The target is a DUF3077 domain-containing protein from Pseudomonas.

Target sequence: MFTVKPDIKIEDALVLASEYLSCAAATAYETADNSTLEFRPLARSVVHQIEAARALVEASVAKLEEKYKAP

Starting antibody Fv, numbered sequentially along each chain: VH: EVQLVESGGGLVQPGGSLRLSCAASEFTDSPHSMSWVRQAPGKGLEWVSVILAIEYINYADSVKGRFTISRDSSKNTLYLQMNSLRAEDTAVYYCARAERFFTLEYWGQGTLVTVSS VL: DIQMTQPPSPLFASVGDRVTITCRASQSISNYLAWYQQKPGKAPKLLIYKASSLQSGVPSRFSGSGSETEFTLTISSLQPDDFATYYCQQLKRPPFTFGQGTKVEIK

In silico complex, binder last:
């Protein structure tokens, strides 16, 4: 069962999330490559959604790092 | 600063086995991934294997089924078990560590593996 | 798997030259690309991450650009310390493949 530590640092949580998303995208990409013509567009939609989520997570990491660089 | 030190390289005959170790100088609770990257003499870098902070593991096709990556967090040590070794596995093996964006920020000095009769 | 292609080595240059090294991905990798420098007998050293972000401690004459499938590492004014081999690596998804490397040699 997956659980998140109550005291996890936000940066650490985002790093872990980016790893999960990268792996999920790789799995979804392989699924799309091995899909029949009928199901391939659906499988590729999953890849796109995962990649969008990863982009948001990585942008969030970047914004946190900007915050610590001071005004 | 994190320092990585590989060990366990040497001369081995084809078909033999060897286990590489990579010791890290500092303990960290922060998530990170560890990788093995090899370089045959006079050749470029070849990605071999990764173990992610989430425990996901992947291998290059050329070593899949023969090599096993693992780590012991309590000892701050990464391992590469290499079985059924072939001449084309001859290389300097680097361990490397990524803390952000999968980029290999820290590298060891490398350990030479020679597979020859 | 995602293939990374760099131009054939070597690339000849003189101190002071502006040097550009290219890297192409077989499919889009967004900005998930790193550049490494390696000198003979030494481990690689990270220069650029996320295609364009300069790693701490790396001289500002190094820069990275590009996205999707075409990427460039630029050395604005080549120094004697910069004669080395440069590798790109895709980091979008495993296997995290490297390019073949581009060796910068003295002209």
């Amino acid at each position: 069962m997956f659980t998140v530590k109550p005291d996890i640092k936000i940066e650490d949580a985002l790093v872990l999330a980016s790893e999960y998303l990268s792996c999920a995208a790789a799995t979804a990409y392989e699924t799309a490559d091995n899909s029949t013509l009928e199901f391939r567009p659906l499988a590729r939609s999953v890849v796109h959604q995962i990649e969008a989520a990863r982009a948001l997570v990585e942008a969030s990491v970047a914004k946190l790092e900007e915050k610590y660089k001071a005004p | 600063e994190v320092q990585l030190v590989e060990s366990g390289g040497g001369l081995v005959q084809p078909g033999g086995s060897l286990r590489l170790s990579c010791a890290a100088s500092e303990f960290t609770d922060s998530p990170h991934s560890m990788s093995w990257v090899r370089q045959a003499p006079g050749k470029g870098l070849e990605w071999v294997s990764v173990i992610l902070a989430i425990e996901y593991i992947n291998y290059a096709d050329s070593v899949k089924g023969r090599f096993t990556i693992s780590r012991d967090s309590s000892k701050n040590t990464l391992y590469l078990q290499m079985n059924s070794l072939r001449a084309e596995d001859t290389a300097v093996y680097y361990c490397a560590r990524a803390e952000r964006f999968f980029t290999l920020e820290y590298w060891g000095q490398g350990t030479l593996v020679t597979v020859s009769s | 798997d995602i293939q990374m292609t760099q131009p054939p080595s070597p690339l000849f240059a003189s101190v002071g030259d502006r040097v550009t090294i290219t890297c192409r991905a077989s499919q889009s990798i967004s900005n998930y690309l790193a550049w490494y420098q390696q000198k003979p007998g030494k481990a690689p050293k990270l220069l650029i991450y996320k295609a364009s972000s300069l790693q701490s401690g790396v001289p500002s004459r190094f820069s990275g650009s590009g996205s999707e499938t075409e990427f460039t590492l630029t050395i604005s004014s080549l120094q004697p310390d910069d004669f080395a081999t440069y590798y790109c690596q895709q980091l979008k998804r495993p296997p995290f493949t490297f390019g073949q490397g581009t060796k910068v040699e003295i002209k």

All structures and binding effects described here are computed, not measured.

## Design 1

VH Ser30 goes to Arg, VL Lys92 to Phe and VL Pro94 to Ile. The serine grazes target Lys9 and Asp12, and the proline grazes Ser22. The lysine forms a salt bridge with target Glu51 and backbone hydrogen bonds with Ser22 and Arg54.

Computed binding goes up, and this design becomes the parent for further mutations. VH Arg30 pairs with target Asp12. VL Phe92 lies against target Glu51, keeping the Arg54 bond but not the Ser22 bond, while VL Ile94 makes no steady contact. The new charge pair and aromatic packing may outweigh the lost salt bridge.

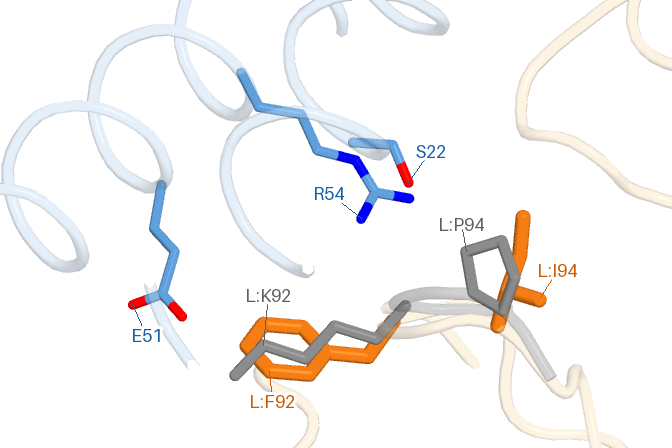
VL Lys92 to Phe and Pro94 to Ile, with old side chains gray, new ones orange, and target Ser22, Glu51 and Arg54 blue. Here and below, any dashes link polar atoms that lie close in one sampled model; the text counts only contacts that most of the models share.

## Design 2

The mutations are VH Leu52 to Asn, VH Phe102 to Ile and VL Arg93 to Gln. On the target, the leucine touches Glu19, the phenylalanine Glu19, Ser22 and Arg54, and the arginine Ala26 and Tyr29.

This is a much poorer predicted binder. VH Asn52 still meets target Glu19, but VH Ile102 has no lasting contact and VL Gln93 only brushes Tyr29. Lost packing in both CDR3 loops is a likely cause.

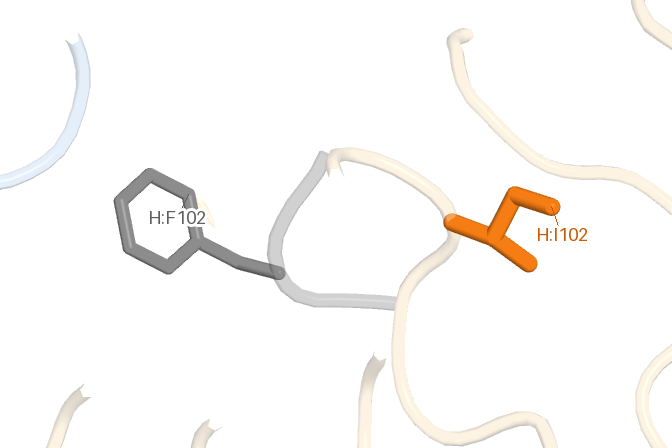
VH Phe102 to Ile, with the parent laid onto the new pose.

## Design 3

VH Pro31 to Arg comes with VH Tyr56 to Phe and VL Tyr32 to Leu. The proline rests on target Asp12 and Leu16, the VH tyrosine on Cys23 and the VL tyrosine on Arg54.

Computed binding goes down sharply. The antibody cannot be placed reliably, so no contacts explain the result. Exchanging a compact, rigid proline for a long, charged residue could disturb CDR-H1, but the other mutations may contribute.

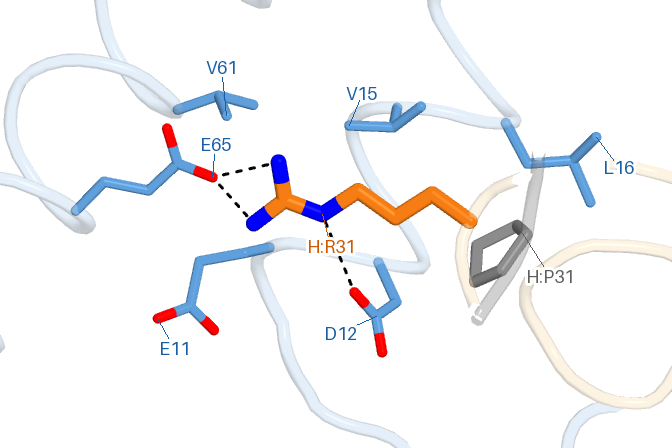
VH Pro31 to Arg, shown with target residues including Asp12, Val15 and Leu16.

## Design 4

Here VH Glu99 changes to Asp and VL Phe92 to Met. The glutamate skims target Val15, while the phenylalanine contacts Glu51 and has a backbone bond to Arg54.

The pair is expected to reduce affinity. Both new residues keep the old contacts, leaving no local explanation. Elsewhere, VH Pro31 lifts off target Asp12 and Leu16, which suggests an indirect effect on the fit.

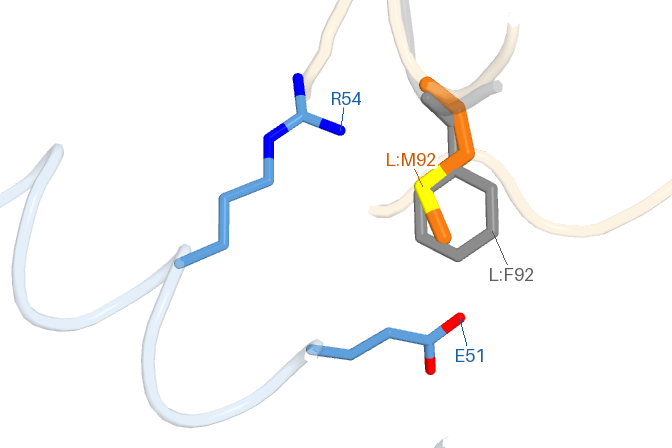
VL Phe92 to Met beside target Glu51 and Arg54.

## Design 5

VH Phe101, which spans target Glu58, Val61 and Ala62, goes to Leu. VL Arg93, lying along target Ala26 and Tyr29, goes to Asn.

In the prediction, this design scores far below the parent. VH Leu101 retains only target Glu58, VL Asn93 makes only glancing contacts, and VH Phe102 leaves target Arg54. Both replacements are probably too short to cover the same helical surface.

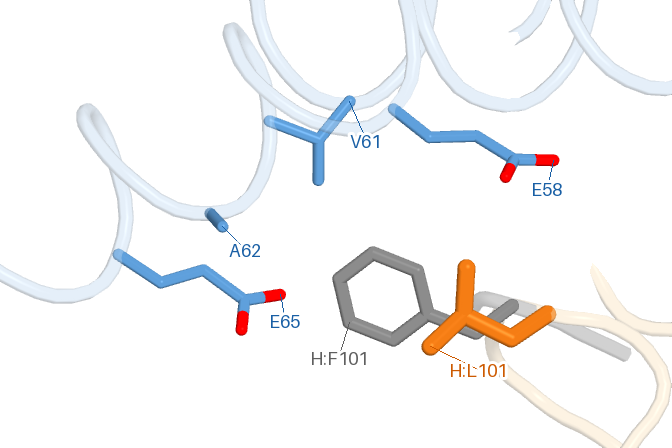
VH Phe101 to Leu with target Glu58, Val61, Ala62 and Glu65.

## Design 6

Both mutations fall in CDR-H3: VH Arg100 to Lys and VH Phe102 to His. In the parent, the arginine forms a salt bridge with target Glu65, and the phenylalanine sits against Glu19, Ser22 and Arg54.

The result is a better predicted binder and becomes the parent. VH Lys100 bridges target Glu11 and Glu65 and touches Val61, while VH His102 hydrogen-bonds to Ser22. Lysine seems to fit well between the acids, and histidine keeps a flat ring while offering a polar partner to the serine hydroxyl. Either could account for the gain.

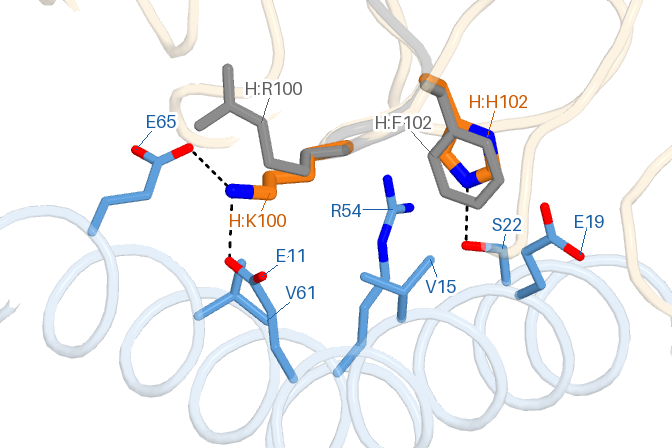
VH Arg100 to Lys and Phe102 to His among target residues including Glu11, Ser22, Val61 and Glu65.

## Design 7

VH Phe101 to Met is paired with VL Leu91 to Phe. The original VH ring covers target Glu58, Val61 and Ala62, and the leucine has a backbone hydrogen bond to Arg54.

Computed binding goes down. VH Met101 reaches target Ser18 but gives up Ala62, and neighboring VH Lys100 loses its bridge to Glu11. VL Phe91 merely preserves the backbone bond. A flexible methionine may brace CDR-H3 less well than a ring.

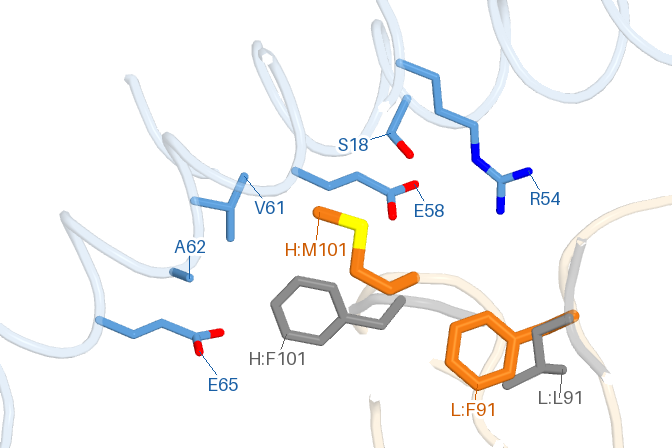
VH Phe101 to Met and VL Leu91 to Phe, with target residues including Ser18, Arg54, Glu58, Val61 and Ala62.

## Design 8

In CDR-L3, VL Phe92 goes to Val and VL Arg93 to Tyr. The phenylalanine contacts target Glu51 and bonds to Arg54, and the arginine contacts Ala26 and Tyr29.

The model scores this design below the parent. VL Val92 keeps the backbone bond but no longer reaches target Glu51. VL Tyr93 hydrogen-bonds to that glutamate and covers target Ala25 and Ala26, leaving Tyr29. These new contacts apparently do not repay the lost packing.

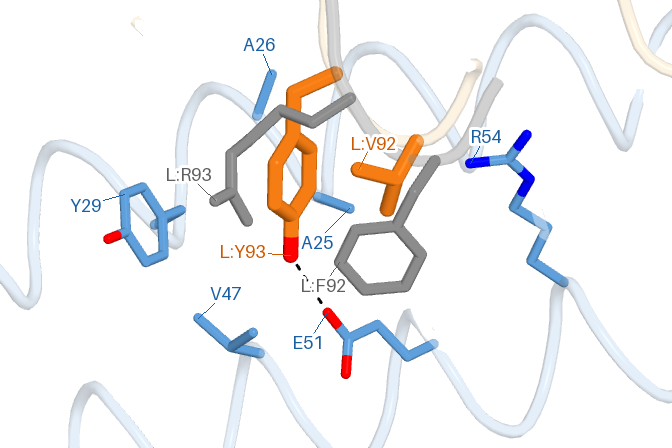
VL Phe92 to Val and Arg93 to Tyr, with target residues including Ala26, Tyr29, Glu51 and Arg54.

## Design 9

This design takes VH Leu52 to Phe and VL Lys50 to Arg. The leucine leans on target Glu19, and the lysine only just reaches Ala62.

Together they are expected to enhance affinity, and both pass into the new parent. VH Phe52 covers target Cys23 as well as Glu19, and VL Arg50 settles against Ala62. VH Ile54 also gains target Cys23, and VL Arg93 trades Ala26 for a salt bridge with Glu51. The larger side chains plausibly fill spare room at the interface.

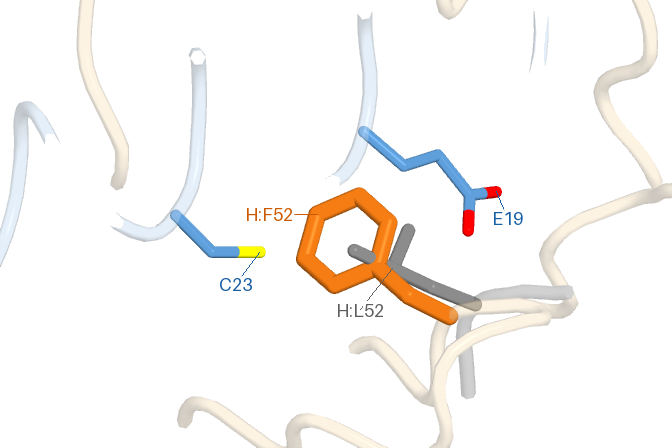
VH Leu52 to Phe next to target Glu19 and Cys23.

## Design 10

VH Ala53, whose backbone hydrogen-bonds to target Glu19, changes to Gly. VH Glu99, in faint contact with target Val15, changes to Arg.

Computed binding drops steeply. The antibody shifts, VH Gly53 and Ile54 lack the backbone bonds to target Glu19, and VH Arg30 pairs with that acid instead. VH Arg99 only grazes it. Glycine may loosen CDR-H2, or the bulky arginine may push the antibody out of register.

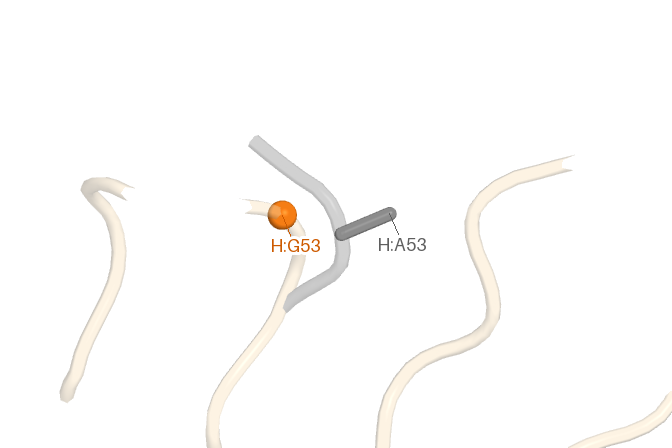
VH Ala53 to Gly, with the parent superimposed on the new pose.

## Design 11

VH Phe52 to Arg accompanies VH Lys100 to Asn. The ring lies over target Glu19 and Cys23, while the lysine links Glu11 and Glu65 and touches Val61.

A large reduction in affinity is expected. VH Arg52 touches target Cys23 without forming a salt bridge to Glu19, and VH Asn100 only skims Val15 and Glu65. A short, neutral amide cannot replace the lysine's charge pairs, which probably explains part of the loss.

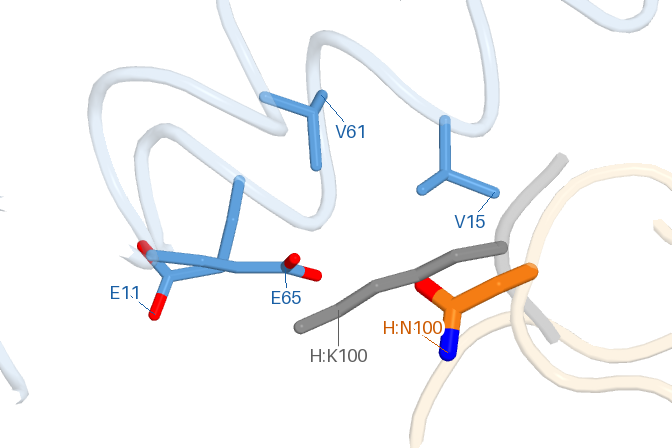
VH Lys100 to Asn with target Glu11, Val15, Val61 and Glu65.

## Design 12

Within CDR-H2, VH Phe52 goes to Met and VH Ala53 to Arg. The phenylalanine contacts target Glu19 and Cys23, and the alanine's backbone bonds to Glu19.

Predicted binding falls far below the parent's. Those contacts survive, and VH Arg53 even adds a salt bridge to target Glu19 and packing against Leu16. However, VH Pro31 loses target Asp12 and Leu16, and VH Lys100 loses Val61. The arginine may crowd out CDR-H1, so a new salt bridge should be weighed against what it displaces.

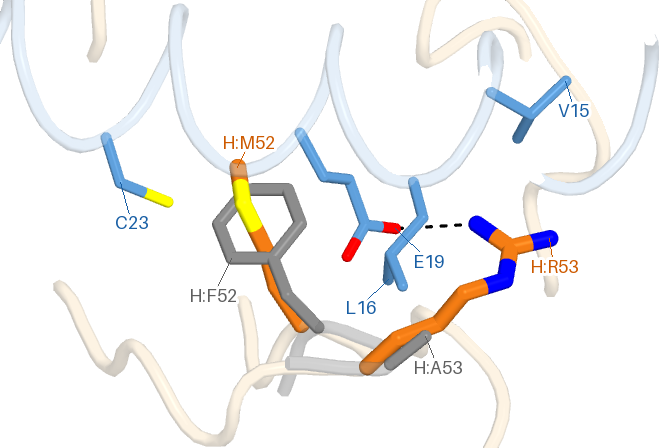
VH Phe52 to Met and Ala53 to Arg near target Val15, Leu16, Glu19 and Cys23.

## Design 13

The mutations are VH Ile54 to Arg and VL Arg93 to Gly. The isoleucine nestles against target Glu19, Tyr20 and Cys23, with a backbone bond to Glu19. The VL arginine touches target Tyr29 and pairs with Glu51.

This is a far poorer predicted binder, with no dependable pose from which to read contacts. Putting a charge on a partly nonpolar patch while removing a CDR-L3 side chain may weaken the hold of both chains.

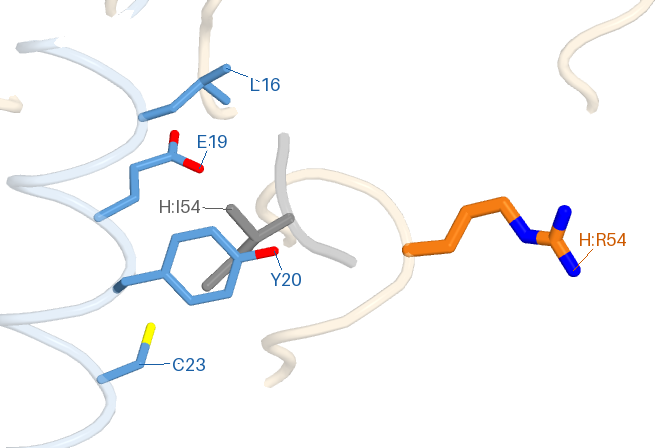
VH Ile54 to Arg, laid onto the parent's pose, with target Leu16, Glu19, Tyr20 and Cys23.

## Design 14

VH Ile54, seated on target Glu19, Tyr20 and Cys23, goes to Lys. VH Glu99, which brushes target Val15, goes to Trp.

Computed binding goes down by a wide margin. The pose moves, VH Lys54 finds no stable partner, and VH Trp99 hardly reaches target Glu19. The rearranged contacts resemble those of design 10, which also enlarges VH residue 99, so bulk there may matter alongside the lost isoleucine packing.

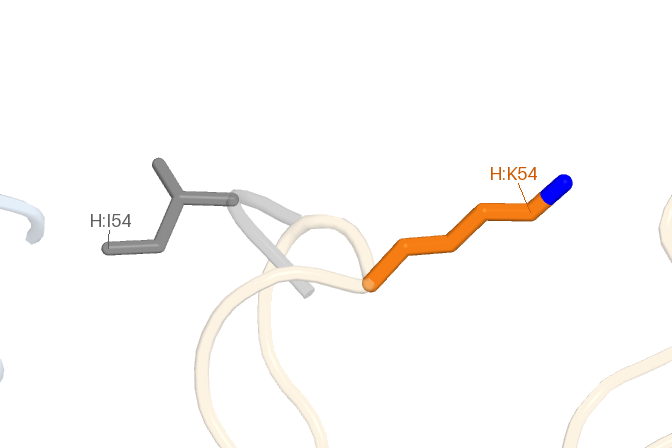
VH Ile54 to Lys, with the parent overlaid on the new pose.

## Design 15

VH Tyr56 changes to Phe and VL Ile94 to Val. In the current parent, both touch target Cys23.

Predicted binding is essentially unchanged, and the parent is retained. VH Phe56 still contacts target Cys23, suggesting that the tyrosine hydroxyl is dispensable and an unlikely cause of the loss in design 3. VL Val94 only grazes target Ala26, and VL Arg93 exchanges its Glu51 salt bridge for Ala26 packing at no evident net cost.

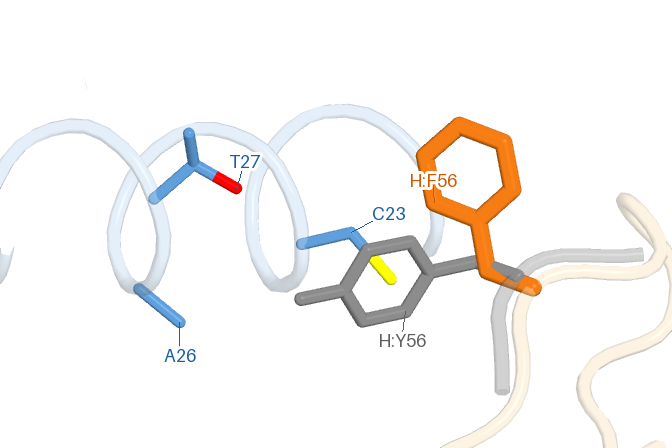
VH Tyr56 to Phe beside target Cys23, Ala26 and Thr27.

## Design 16

VL Leu91 to Asp is combined with VL Arg93 to Met. The leucine's backbone bonds to target Arg54, and the VL arginine engages target Tyr29 and Glu51.

These mutations are expected to reduce affinity greatly. VL Asp91 keeps the backbone bond but forms no salt bridge with target Arg54. VL Met93 lies along target Ala25, Ala26 and Tyr29 without pairing with Glu51, and VH Lys100 loses Glu11 and Val61. An uncompensated negative charge may be costly against this acidic surface.

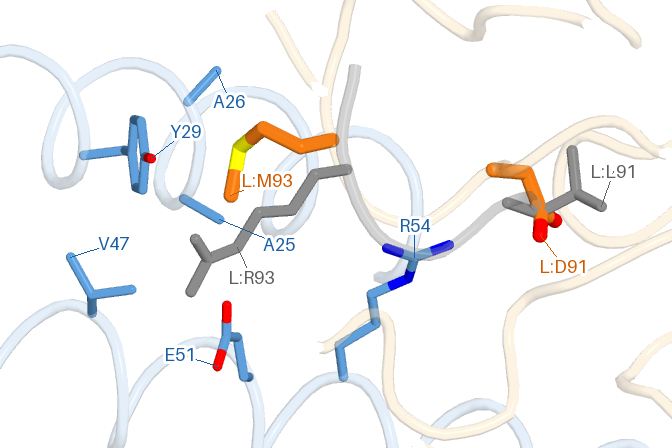
VL Leu91 to Asp and Arg93 to Met, with target residues including Ala25, Ala26, Tyr29, Glu51 and Arg54.

## Design 17

VH Pro31 goes to Tyr, VH Phe52 to Lys and VL Arg50 to Thr. On the target, the proline contacts Asp12 and Leu16, the phenylalanine Glu19 and Cys23, and the arginine Ala62.

The design scores far below the parent in the calculation, and its pose is too uncertain to interpret. As in design 3, a large residue replaces VH Pro31, hinting that this site needs a compact one, though neither design isolates that change.

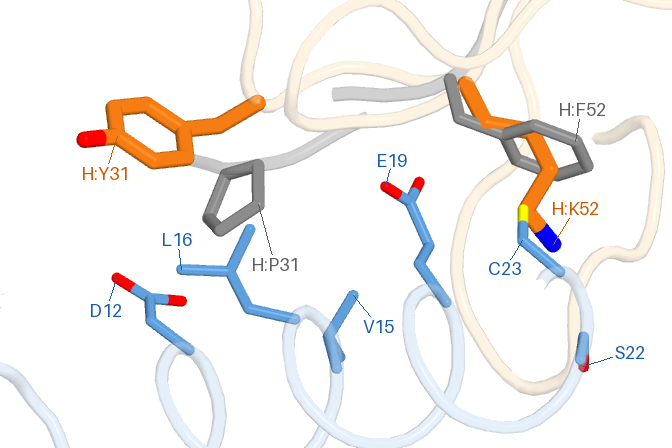
VH Pro31 to Tyr and Phe52 to Lys, laid onto the parent's pose, with target residues including Asp12, Leu16, Glu19 and Cys23.

## Design 18

VH Lys100, which bridges target Glu11 and Glu65 and touches Val61, changes to Tyr. VL Arg50, resting on target Ala62, changes to Gly.

The outcome is a much poorer predicted binder. VH Tyr100 contacts target Val15 and Val61 but cannot form salt bridges, and VL Gly50 makes no steady contact. Together with design 11, this suggests that VH position 100 needs a positive charge.

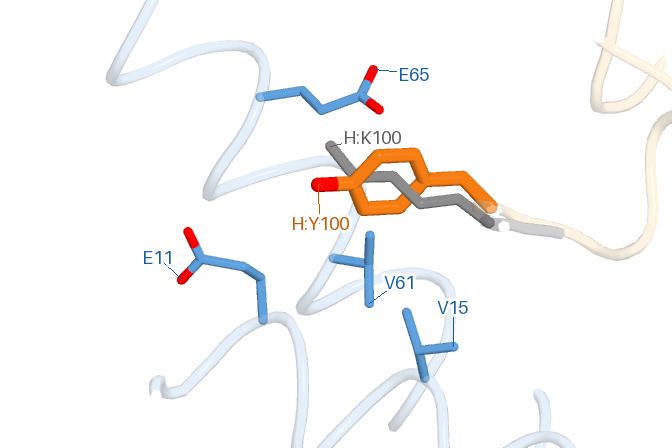
VH Lys100 to Tyr among target Glu11, Val15, Val61 and Glu65.

## What the predictions favor

Design 9 is the best overall, a far better predicted binder than the starting antibody, with a confidently modelled interface. In VH it carries Ser30 to Arg, Leu52 to Phe, Arg100 to Lys and Phe102 to His. In VL it carries Lys50 to Arg, Lys92 to Phe and Pro94 to Ile.

Final sequence: VH: EVQLVESGGGLVQPGGSLRLSCAASEFTDRPHSMSWVRQAPGKGLEWVSVIFAIEYINYADSVKGRFTISRDSSKNTLYLQMNSLRAEDTAVYYCARAEKFHTLEYWGQGTLVTVSS VL: DIQMTQPPSPLFASVGDRVTITCRASQSISNYLAWYQQKPGKAPKLLIYRASSLQSGVPSRFSGSGSETEFTLTISSLQPDDFATYYCQQLFRIPFTFGQGTKVEIK

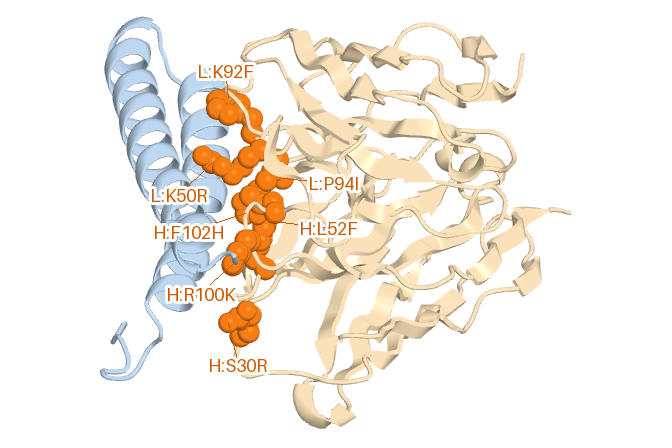
The whole final complex, with the target pale blue, the antibody pale orange and the mutated side chains as orange spheres.

The predictions favor positive side chains placed where they can pair with the target's acids: VH Arg30 with Asp12, VH Lys100 with Glu11 and Glu65, and VL Arg93 near Glu51, where it also lies along Tyr29. They favor rings against the target's helices: VH Phe52 over Glu19 and Cys23, VH Phe101 over Glu58, Val61 and Ala62, and VL Phe92 on Glu51. A polar ring at VH 102 suits target Ser22, and either Tyr or Phe serves at VH 56.

They also favor keeping the compact VH Pro31, the small VH Ala53 and the nonpolar VH Ile54, along with the backbone bonds from CDR-H2 to target Glu19 and from CDR-L3 to target Arg54. They disfavor positive charges at VH 52 to 54, bulk at VH 31 or 99, a neutral VH 100, an acid at VL 91 and the tested replacements of VL Arg93. Because every design changes several residues, these preferences are inferred from combinations.